Researcher: The target is a MerR-type helix-turn-helix protein from Pseudomonadota.

Target sequence: MPANRSNSRTPRARKIGEVAAGLGTTARTLRFYEEQGLVRPARSAQGTRRYSDAEVERFAAILDLARLGIPLKTIRVLAHARPGSASGDDASREVSAQLAALDQAVKDIQQRCGQLRQHIQRADRLVRRCFDCPNPPSQQGCPKCPVAENLHTVPLLALIWDPGTGRHGLGP

Starting 64-residue minibinder: MFVNQENADRALELYEELARRIASRSSGRSASDDERLERAAEAVTEVISGQVDDVDAFFAEFLR

The two are predicted to dock like this:
């Protein structure tokens, strides 16, 4: 039964550097989350921090949320919802409420990403009209530029088609 | 989401410096110190998400 290339047939107690590399982050970042009480790994007999697969998965979940801009206090509330509750009923209700709030936050992000993807696709379709265009890239050189005439429908191109600080792509 | 690891590392250096300054104060750690550390920890997460391009400017408030 093959595992992924990092997986062996023995328990995978990894050092922090290996975990950080696998998650696309740094050991300093992982230690920060540990210091925030979000992960508590066992230490080896020599005091070296070693991380089980479960602890690595916990780091991965934290990073997924952080990379989406979810606040640390929200991540902390999620991490402590069950152990901070007086009963299984209290824990399950608190976790459910926190998951609903998280789902709404992620849904808002998803909607914004979807809108941006549509803007990217429209921008590309417009720019492709200028393939093989011999005109200089300016209002004077291309006064009927199909991209410039349609910028109001593609806000992303306002950045790209006039990339300076002003209303011109030419210097003074 | 693109995480700038250099920016994240710098933010953590600044956070650790704040923690060291607070720990070294002879008056002890106040409730406002706890709030500063909490806000600085949130700021680290904002840097990790890629929302901050000038980390030193962003952290200047916490280190004054």
């Amino acid at each position: 039964m093959p595992a992924n290339r990092s997986n062996s047939r023995t328990p995978r107690a990894r050092k922090i550097g290996e975990v950080a590399a696998g998650l696309g982050t740094t050991a300093r970042t992982l230690r920060f989350y540990e210091e925030q009480g979000l992960v508590r790994p066992a230490r080896s007999a020599q005091g070296t921090r070693r991380y089980s697969d479960a602890e690595v998965e916990r780091f991965a979940a934290i990073l997924d949320l952080a990379r989406l801009g979810i606040p640390l206090k929200t991540i902390r509330v999620l991490a402590h919802a069950r152990p901070g509750s007086a009963s299984g009923d209290d824990a399950s209700r608190e976790v459910s409420a926190q998951l609903a709030a998280l789902d709404q936050a992620v849904k808002d992000i998803q909607q914004r990403c979807g809108q941006l993807r549509q803007h990217i696709q429209r921008a590309d379709r417009l720019v492709r009209r200028c393939f093989d265009c011999p005109n200089p890239p300016s209002q004077q050189g291309c006064p009927k530029c199909p991209v410039a005439e349609n910028l109001h429908t593609v806000p992303l191109l306002a950045l790209i088609w006039d990339p300076g600080t002003g209303r011109h792509g030419l210097g003074p | 989401m693109f995480v700038n690891q250099e920016n994240a590392d710098r933010a953590l250096e600044l956070y650790e410096e704040l923690a060291r300054r607070i720990a070294s104060r002879s008056s002890g750690r106040s409730a406002s110190d706890d709030e500063r550390l909490e806000r600085a920890a949130e700021a680290v997460t904002e840097v990790i998400s890629g929302q901050v391009d000038d980390v030193d400017a962003f952290f200047a408030e916490f280190l004054r």

What is the site like?

Modeller: It is largely helical, with target Phe32, Tyr33 and Leu72 offering hydrophobic surface among charged residues such as Arg28, Glu35 and Arg76. Two binder helices face it. All structures and binding outcomes here are computed, not measured.

Researcher: Could the binder substitutions Glu13→Arg and Thr45→Ala weaken the interaction?

Modeller: Yes, they are predicted to weaken it. Glu13, in helix 1, pairs with target Arg28, while Thr45, in helix 2, rests against target Ala66 and Leu72. The variant has no reliable pose, but charge repulsion and lost packing are both plausible causes.

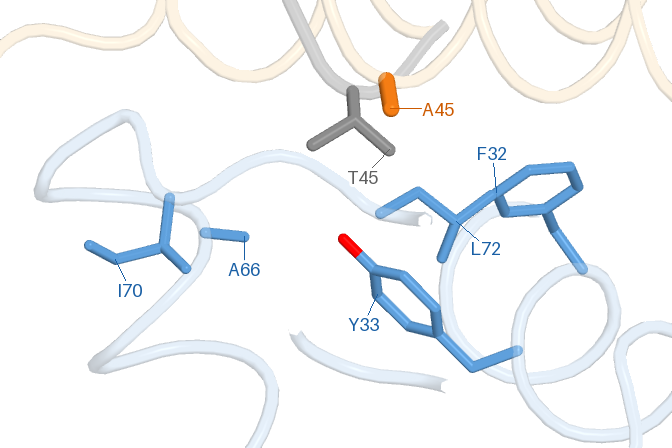
Thr45→Ala near target Tyr33, Ala66 and Leu72, with the old side chain gray, the new one orange and target residues blue. Dashes in these pictures mark polar contacts in a single prediction; some don't hold up in repeat predictions, and the text doesn't count them.

Researcher: Predict the consequence of Ala19→Lys with Thr45→Asn.

Modeller: Probably stronger engagement, making this the current lead. Ala19, in helix 1, has no steady partner, whereas lysine forms a salt bridge with target Glu35. Asn45 keeps target Leu72 and hydrogen-bonds to Tyr33 and the Ile70 backbone. Together these apparently outweigh binder Glu16 losing its bridge to target Arg28 and sitting near the like-charged Glu35.

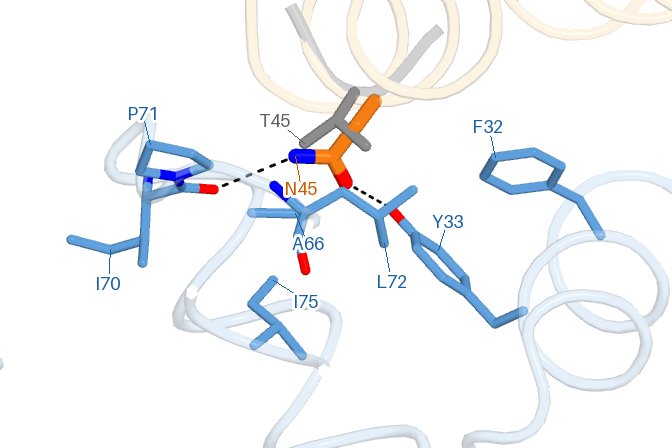
Thr45→Asn among target Tyr33, Ile70 and Leu72.

Researcher: Could Leu12→Met boost binding?

Modeller: No, predicted binding falls. Both side chains pack from helix 1 against target Arg28, Thr29 and Phe32, so the contacts do not explain the loss.

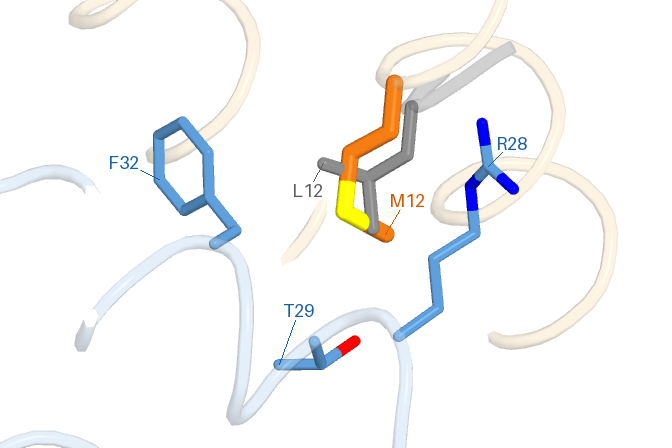
Leu12→Met beside target Arg28, Thr29 and Phe32.

Researcher: Does Tyr15→Gln with Ser49→Glu tend to improve or spoil binding?

Modeller: It is predicted to spoil it badly. In the current lead, Tyr15 of helix 1 lies against target Phe32, and Ser49 of helix 2 against target Arg67. The variant finds no dependable pose. Losing the aromatic ring may matter, as may the larger, charged residue at 49.

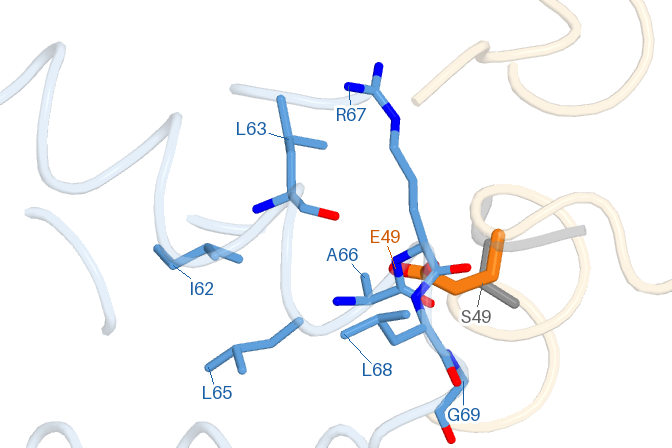
Ser49→Glu, overlaid on the earlier design's pose, near target Ala66, Arg67 and Gly69.

Researcher: Could Ala41→Phe with Glu42→Asp weaken the interaction?

Modeller: Yes, severely in the prediction. In helix 2, Ala41 sits against target Phe32, while Glu42 packs on target Pro71 and Leu72 and hydrogen-bonds to the Leu72 and Lys73 backbone. No convincing complex emerges. Phenylalanine may crowd the interface, and aspartate may be too short for those bonds.

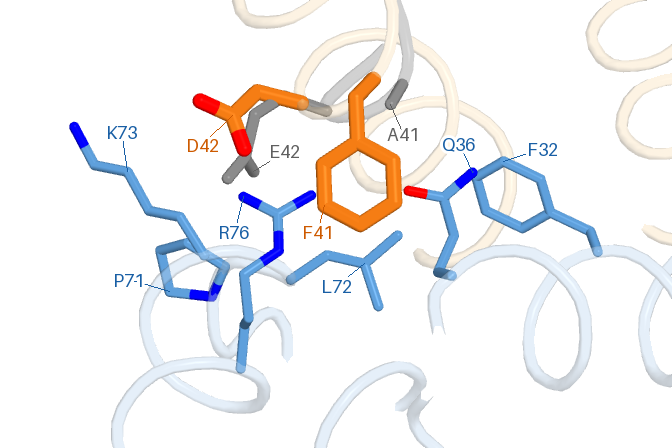
Ala41→Phe and Glu42→Asp near target Phe32, Pro71, Leu72 and Lys73.

Researcher: What should Glu16→Gln with Glu42→Arg do to engagement?

Modeller: Probably make it much weaker. Gln16 removes the like charge near target Glu35, but Arg42 only grazes target Leu72. Arginine cannot accept hydrogen bonds from backbone amides as glutamate does, a likely cause. Binder Gln5 also loses its bond to the target Gly24 backbone, and Ser49 leaves target Arg67.

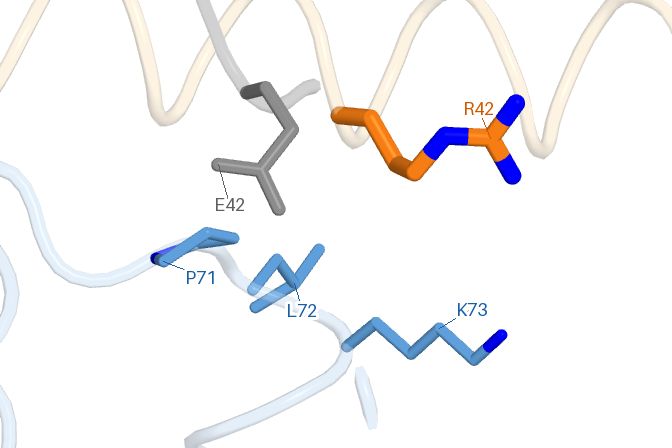
Glu42→Arg beside target Pro71, Leu72 and Lys73.

Researcher: Could Ala41→Tyr with Ser49→Val boost binding?

Modeller: No, a large drop is predicted. The small originals fit against target Phe32 and Arg67 respectively, and the bulkier pair yields no trustworthy pose. Crowding is a reasonable guess, though either substitution could be responsible.

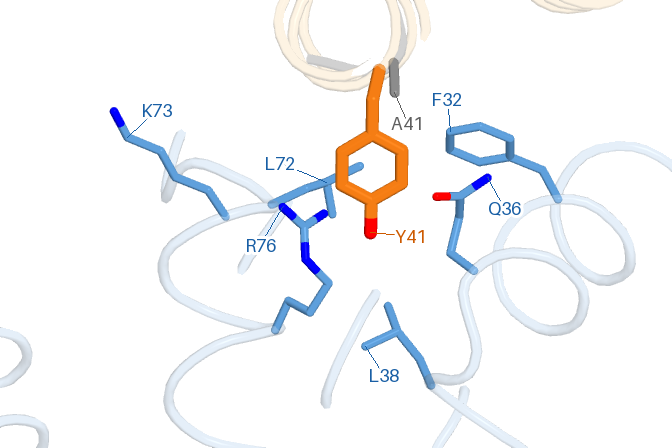
Ala41→Tyr near target Phe32, Gln36 and Leu72.

Researcher: Does Glu16→Val with Ala41→Thr improve or spoil binding?

Modeller: It is expected to spoil it greatly. Val16 leaves target Glu35 and finds no stable partner, Thr41 still meets target Phe32, and binder Asp9 gains packing on target Thr26. That hardly explains the drop, although both new residues are beta-branched and suit helices less well.

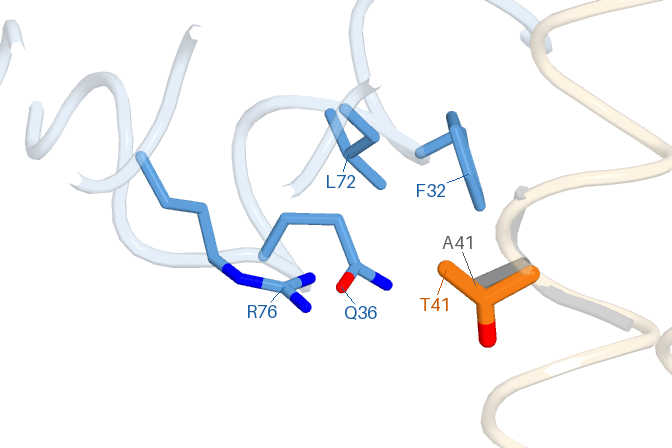
Ala41→Thr near target Phe32, Gln36 and Leu72.

Researcher: Could Asp9→Phe with Glu42→Asp weaken the interaction?

Modeller: Yes, it likely weakens it greatly. In helix 1, position 9 trades a hydrogen bond to target Thr26 for packing on Arg28. Asp42 pairs with target Arg76 but gives up the backbone bonds, suggesting that charge alone cannot replace glutamate's reach. Binder Glu13 loses target Arg28, and binder Met1 replaces Ser49 against target Arg67.

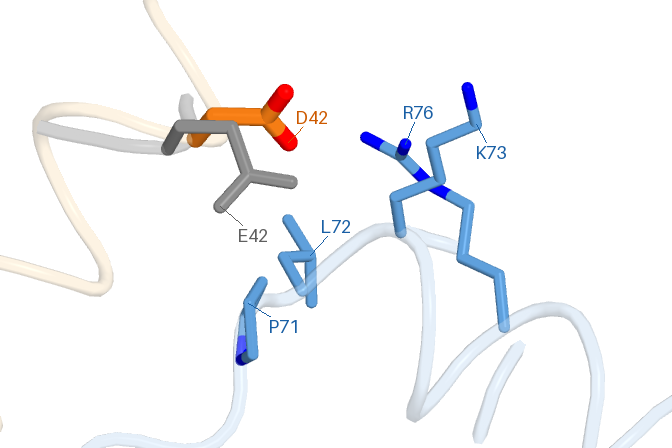
Glu42→Asp near target Leu72, Lys73 and Arg76.

Researcher: Predict the consequence of Glu13→Asp.

Modeller: Probably stronger engagement, and this becomes the current lead. Aspartate keeps the bridge to target Arg28, and binder Asp9 now binds that arginine through both its side chain and backbone. The shorter acid may hold Arg28 where the two can share it. The gain comes despite binder Gln5 and Ser49 losing their hold on target Gly24 and Arg67.

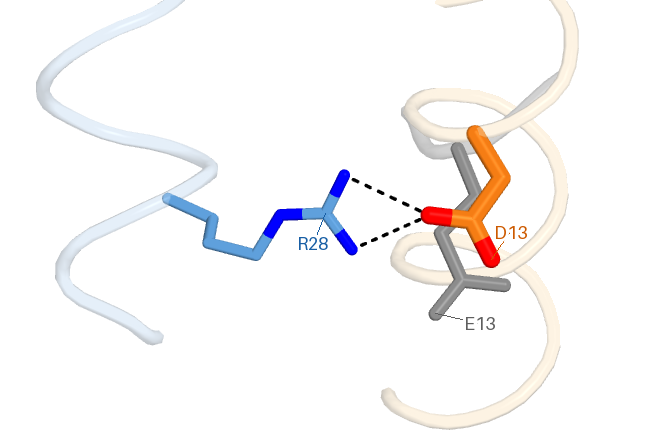
Glu13→Asp beside target Arg28.

Researcher: Could Gln5→Leu with Ile48→Gln boost binding?

Modeller: Yes, predicted binding rises, and both join the current lead. In helix 1, Gln5 packs on target Thr26, while leucine covers Thr25 too, plausibly favoring their methyl groups. In helix 2, Ile48 contacts target Thr29, Phe32 and Tyr33, whereas glutamine rests on Ala66. Neither substitution can be credited alone.

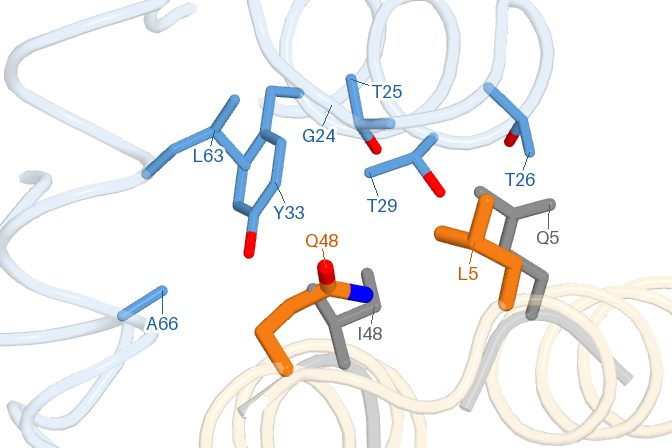
Gln5→Leu and Ile48→Gln near target Thr25, Thr26, Tyr33 and Ala66.

Researcher: Does Gln48→Asp improve or spoil binding?

Modeller: It is predicted to spoil it badly. Aspartate gives up target Ala66 for a hydrogen bond to Tyr33, and binder Met1, Val3 and Ser49 gain packing on target Arg67. More contacts need not help: a short, charged side chain may be costly to bury in this fairly nonpolar spot.

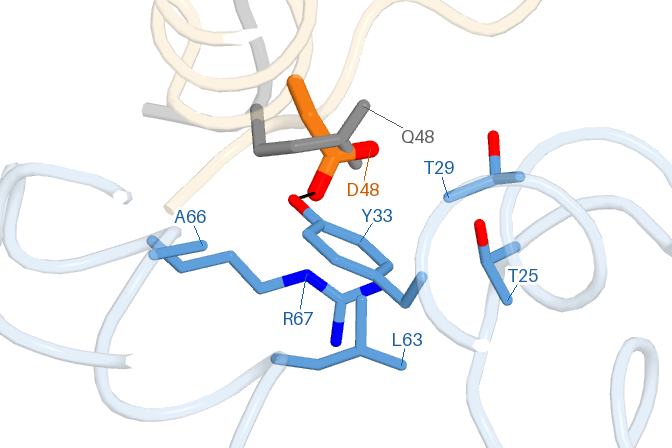
Gln48→Asp near target Tyr33, Ala66 and Arg67.

Researcher: Could Ala8→Val with Ser27→Arg weaken the interaction?

Modeller: Unlikely; predicted binding stays similar, and the current lead stands. Either residue at position 8, in helix 1, only brushes target Thr29, and loop position 27 has no lasting contact before or after. Binder Gln48 picks up target Tyr33 without evident benefit.

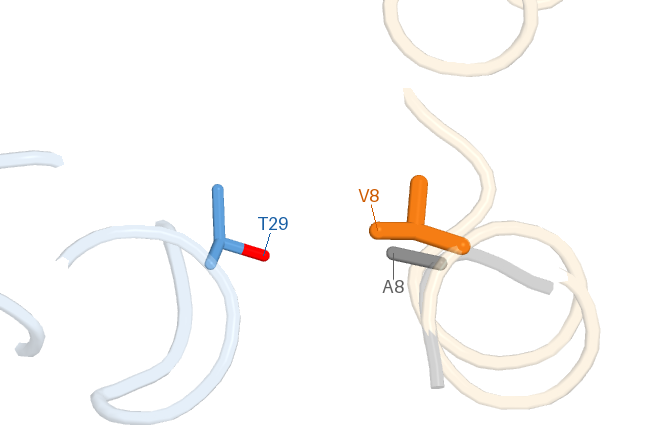
Ala8→Val beside target Thr29.

Researcher: What should Tyr15→Thr with Glu16→Ser do to engagement?

Modeller: Probably weaken it sharply. Tyr15 packs on target Phe32 and hydrogen-bonds to Gln36, while Glu16 just skims target Arg28. Neither replacement keeps a steady contact. Binder Lys19 also loses target Glu35, and Glu42 loses target Pro71, so the ring may help seat its surroundings.

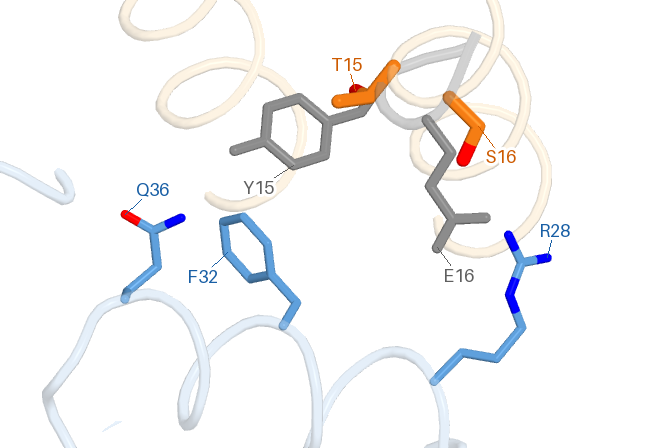
Tyr15→Thr and Glu16→Ser near target Arg28, Phe32 and Gln36.

Researcher: Could Lys19→Ala with Ser49→Thr boost binding?

Modeller: No, a steep fall is expected. Alanine forfeits the salt bridge to target Glu35, while threonine, like serine, only lightly touches target Ala66, Arg67 and Gly69. The lost bridge is the visible suspect, but Thr49 may contribute.

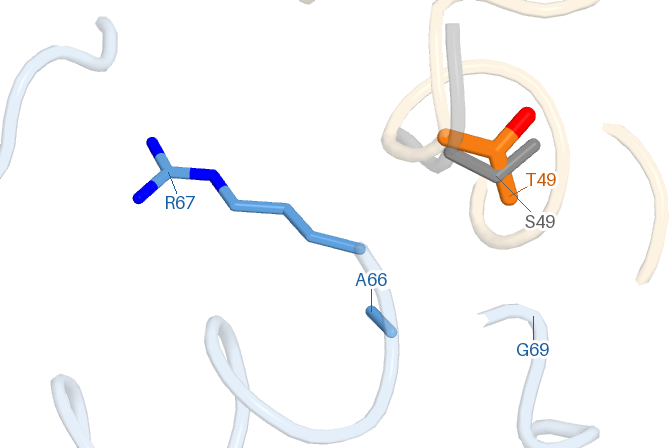
Ser49→Thr near target Ala66, Arg67 and Gly69.

Researcher: Does Gln48→Asn with Ser49→Leu improve or spoil binding?

Modeller: It is predicted to spoil it heavily. Asn48 leaves target Ala66 and scarcely reaches Thr29 and Tyr33, while Leu49 packs more closely on target Arg67 and Gly69. As with aspartate, the residue at 48 may be too short, or leucine may disturb the fit.

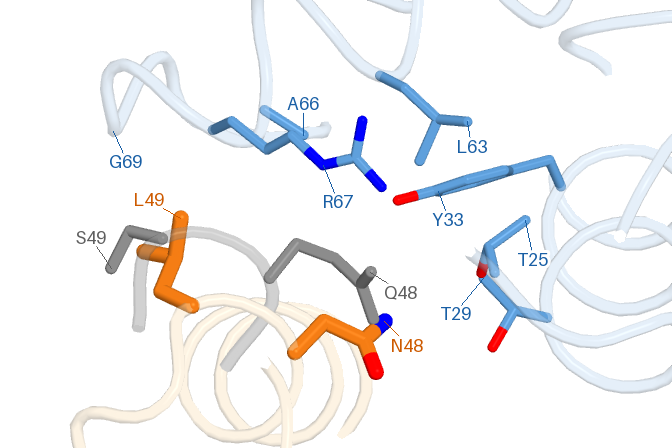
Gln48→Asn and Ser49→Leu near target Tyr33, Ala66, Arg67 and Gly69.

Researcher: Which design is best overall?

Modeller: The one carrying Gln5→Leu, Glu13→Asp, Ala19→Lys, Thr45→Asn and Ile48→Gln. Its interface is confidently modelled, and its predicted binding is far better than the starting design's.

Final sequence: MFVNLENADRALDLYEELKRRIASRSSGRSASDDERLERAAEAVNEVQSGQVDDVDAFFAEFLR

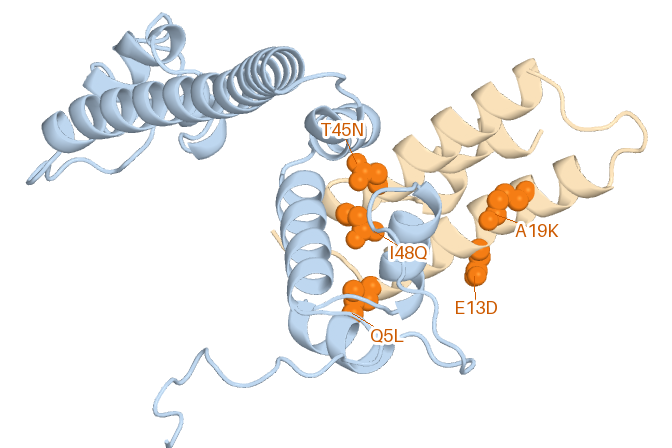
The final complex, with the target pale blue, the binder pale orange and side chains that differ from the start as orange spheres.

Researcher: What does this target want from a binder?

Modeller: The predictions favor surrounding target Phe32 with binder Leu12, aromatic Tyr15, small Ala41 and Val44. Complementary charges flank that core: binder Asp9 and Asp13 for target Arg28, Lys19 for target Glu35, and Glu38 for target Arg76.

They also favor binder Glu42 reaching the target Leu72 and Lys73 backbone, and Asn45 bonding to target Tyr33 and Ile70. Binder Leu5 covers target Thr25 and Thr26, and neutral Gln48 reaches target Ala66.

The clearest things to avoid in the binder are methionine at 12 and aspartate at 48. From paired substitutions, and so less certainly, the predictions also disfavor removing Tyr15 or Lys19, replacing Glu16, enlarging Ala41 or Ser49, shortening Glu42, and putting arginine at 13 or 42.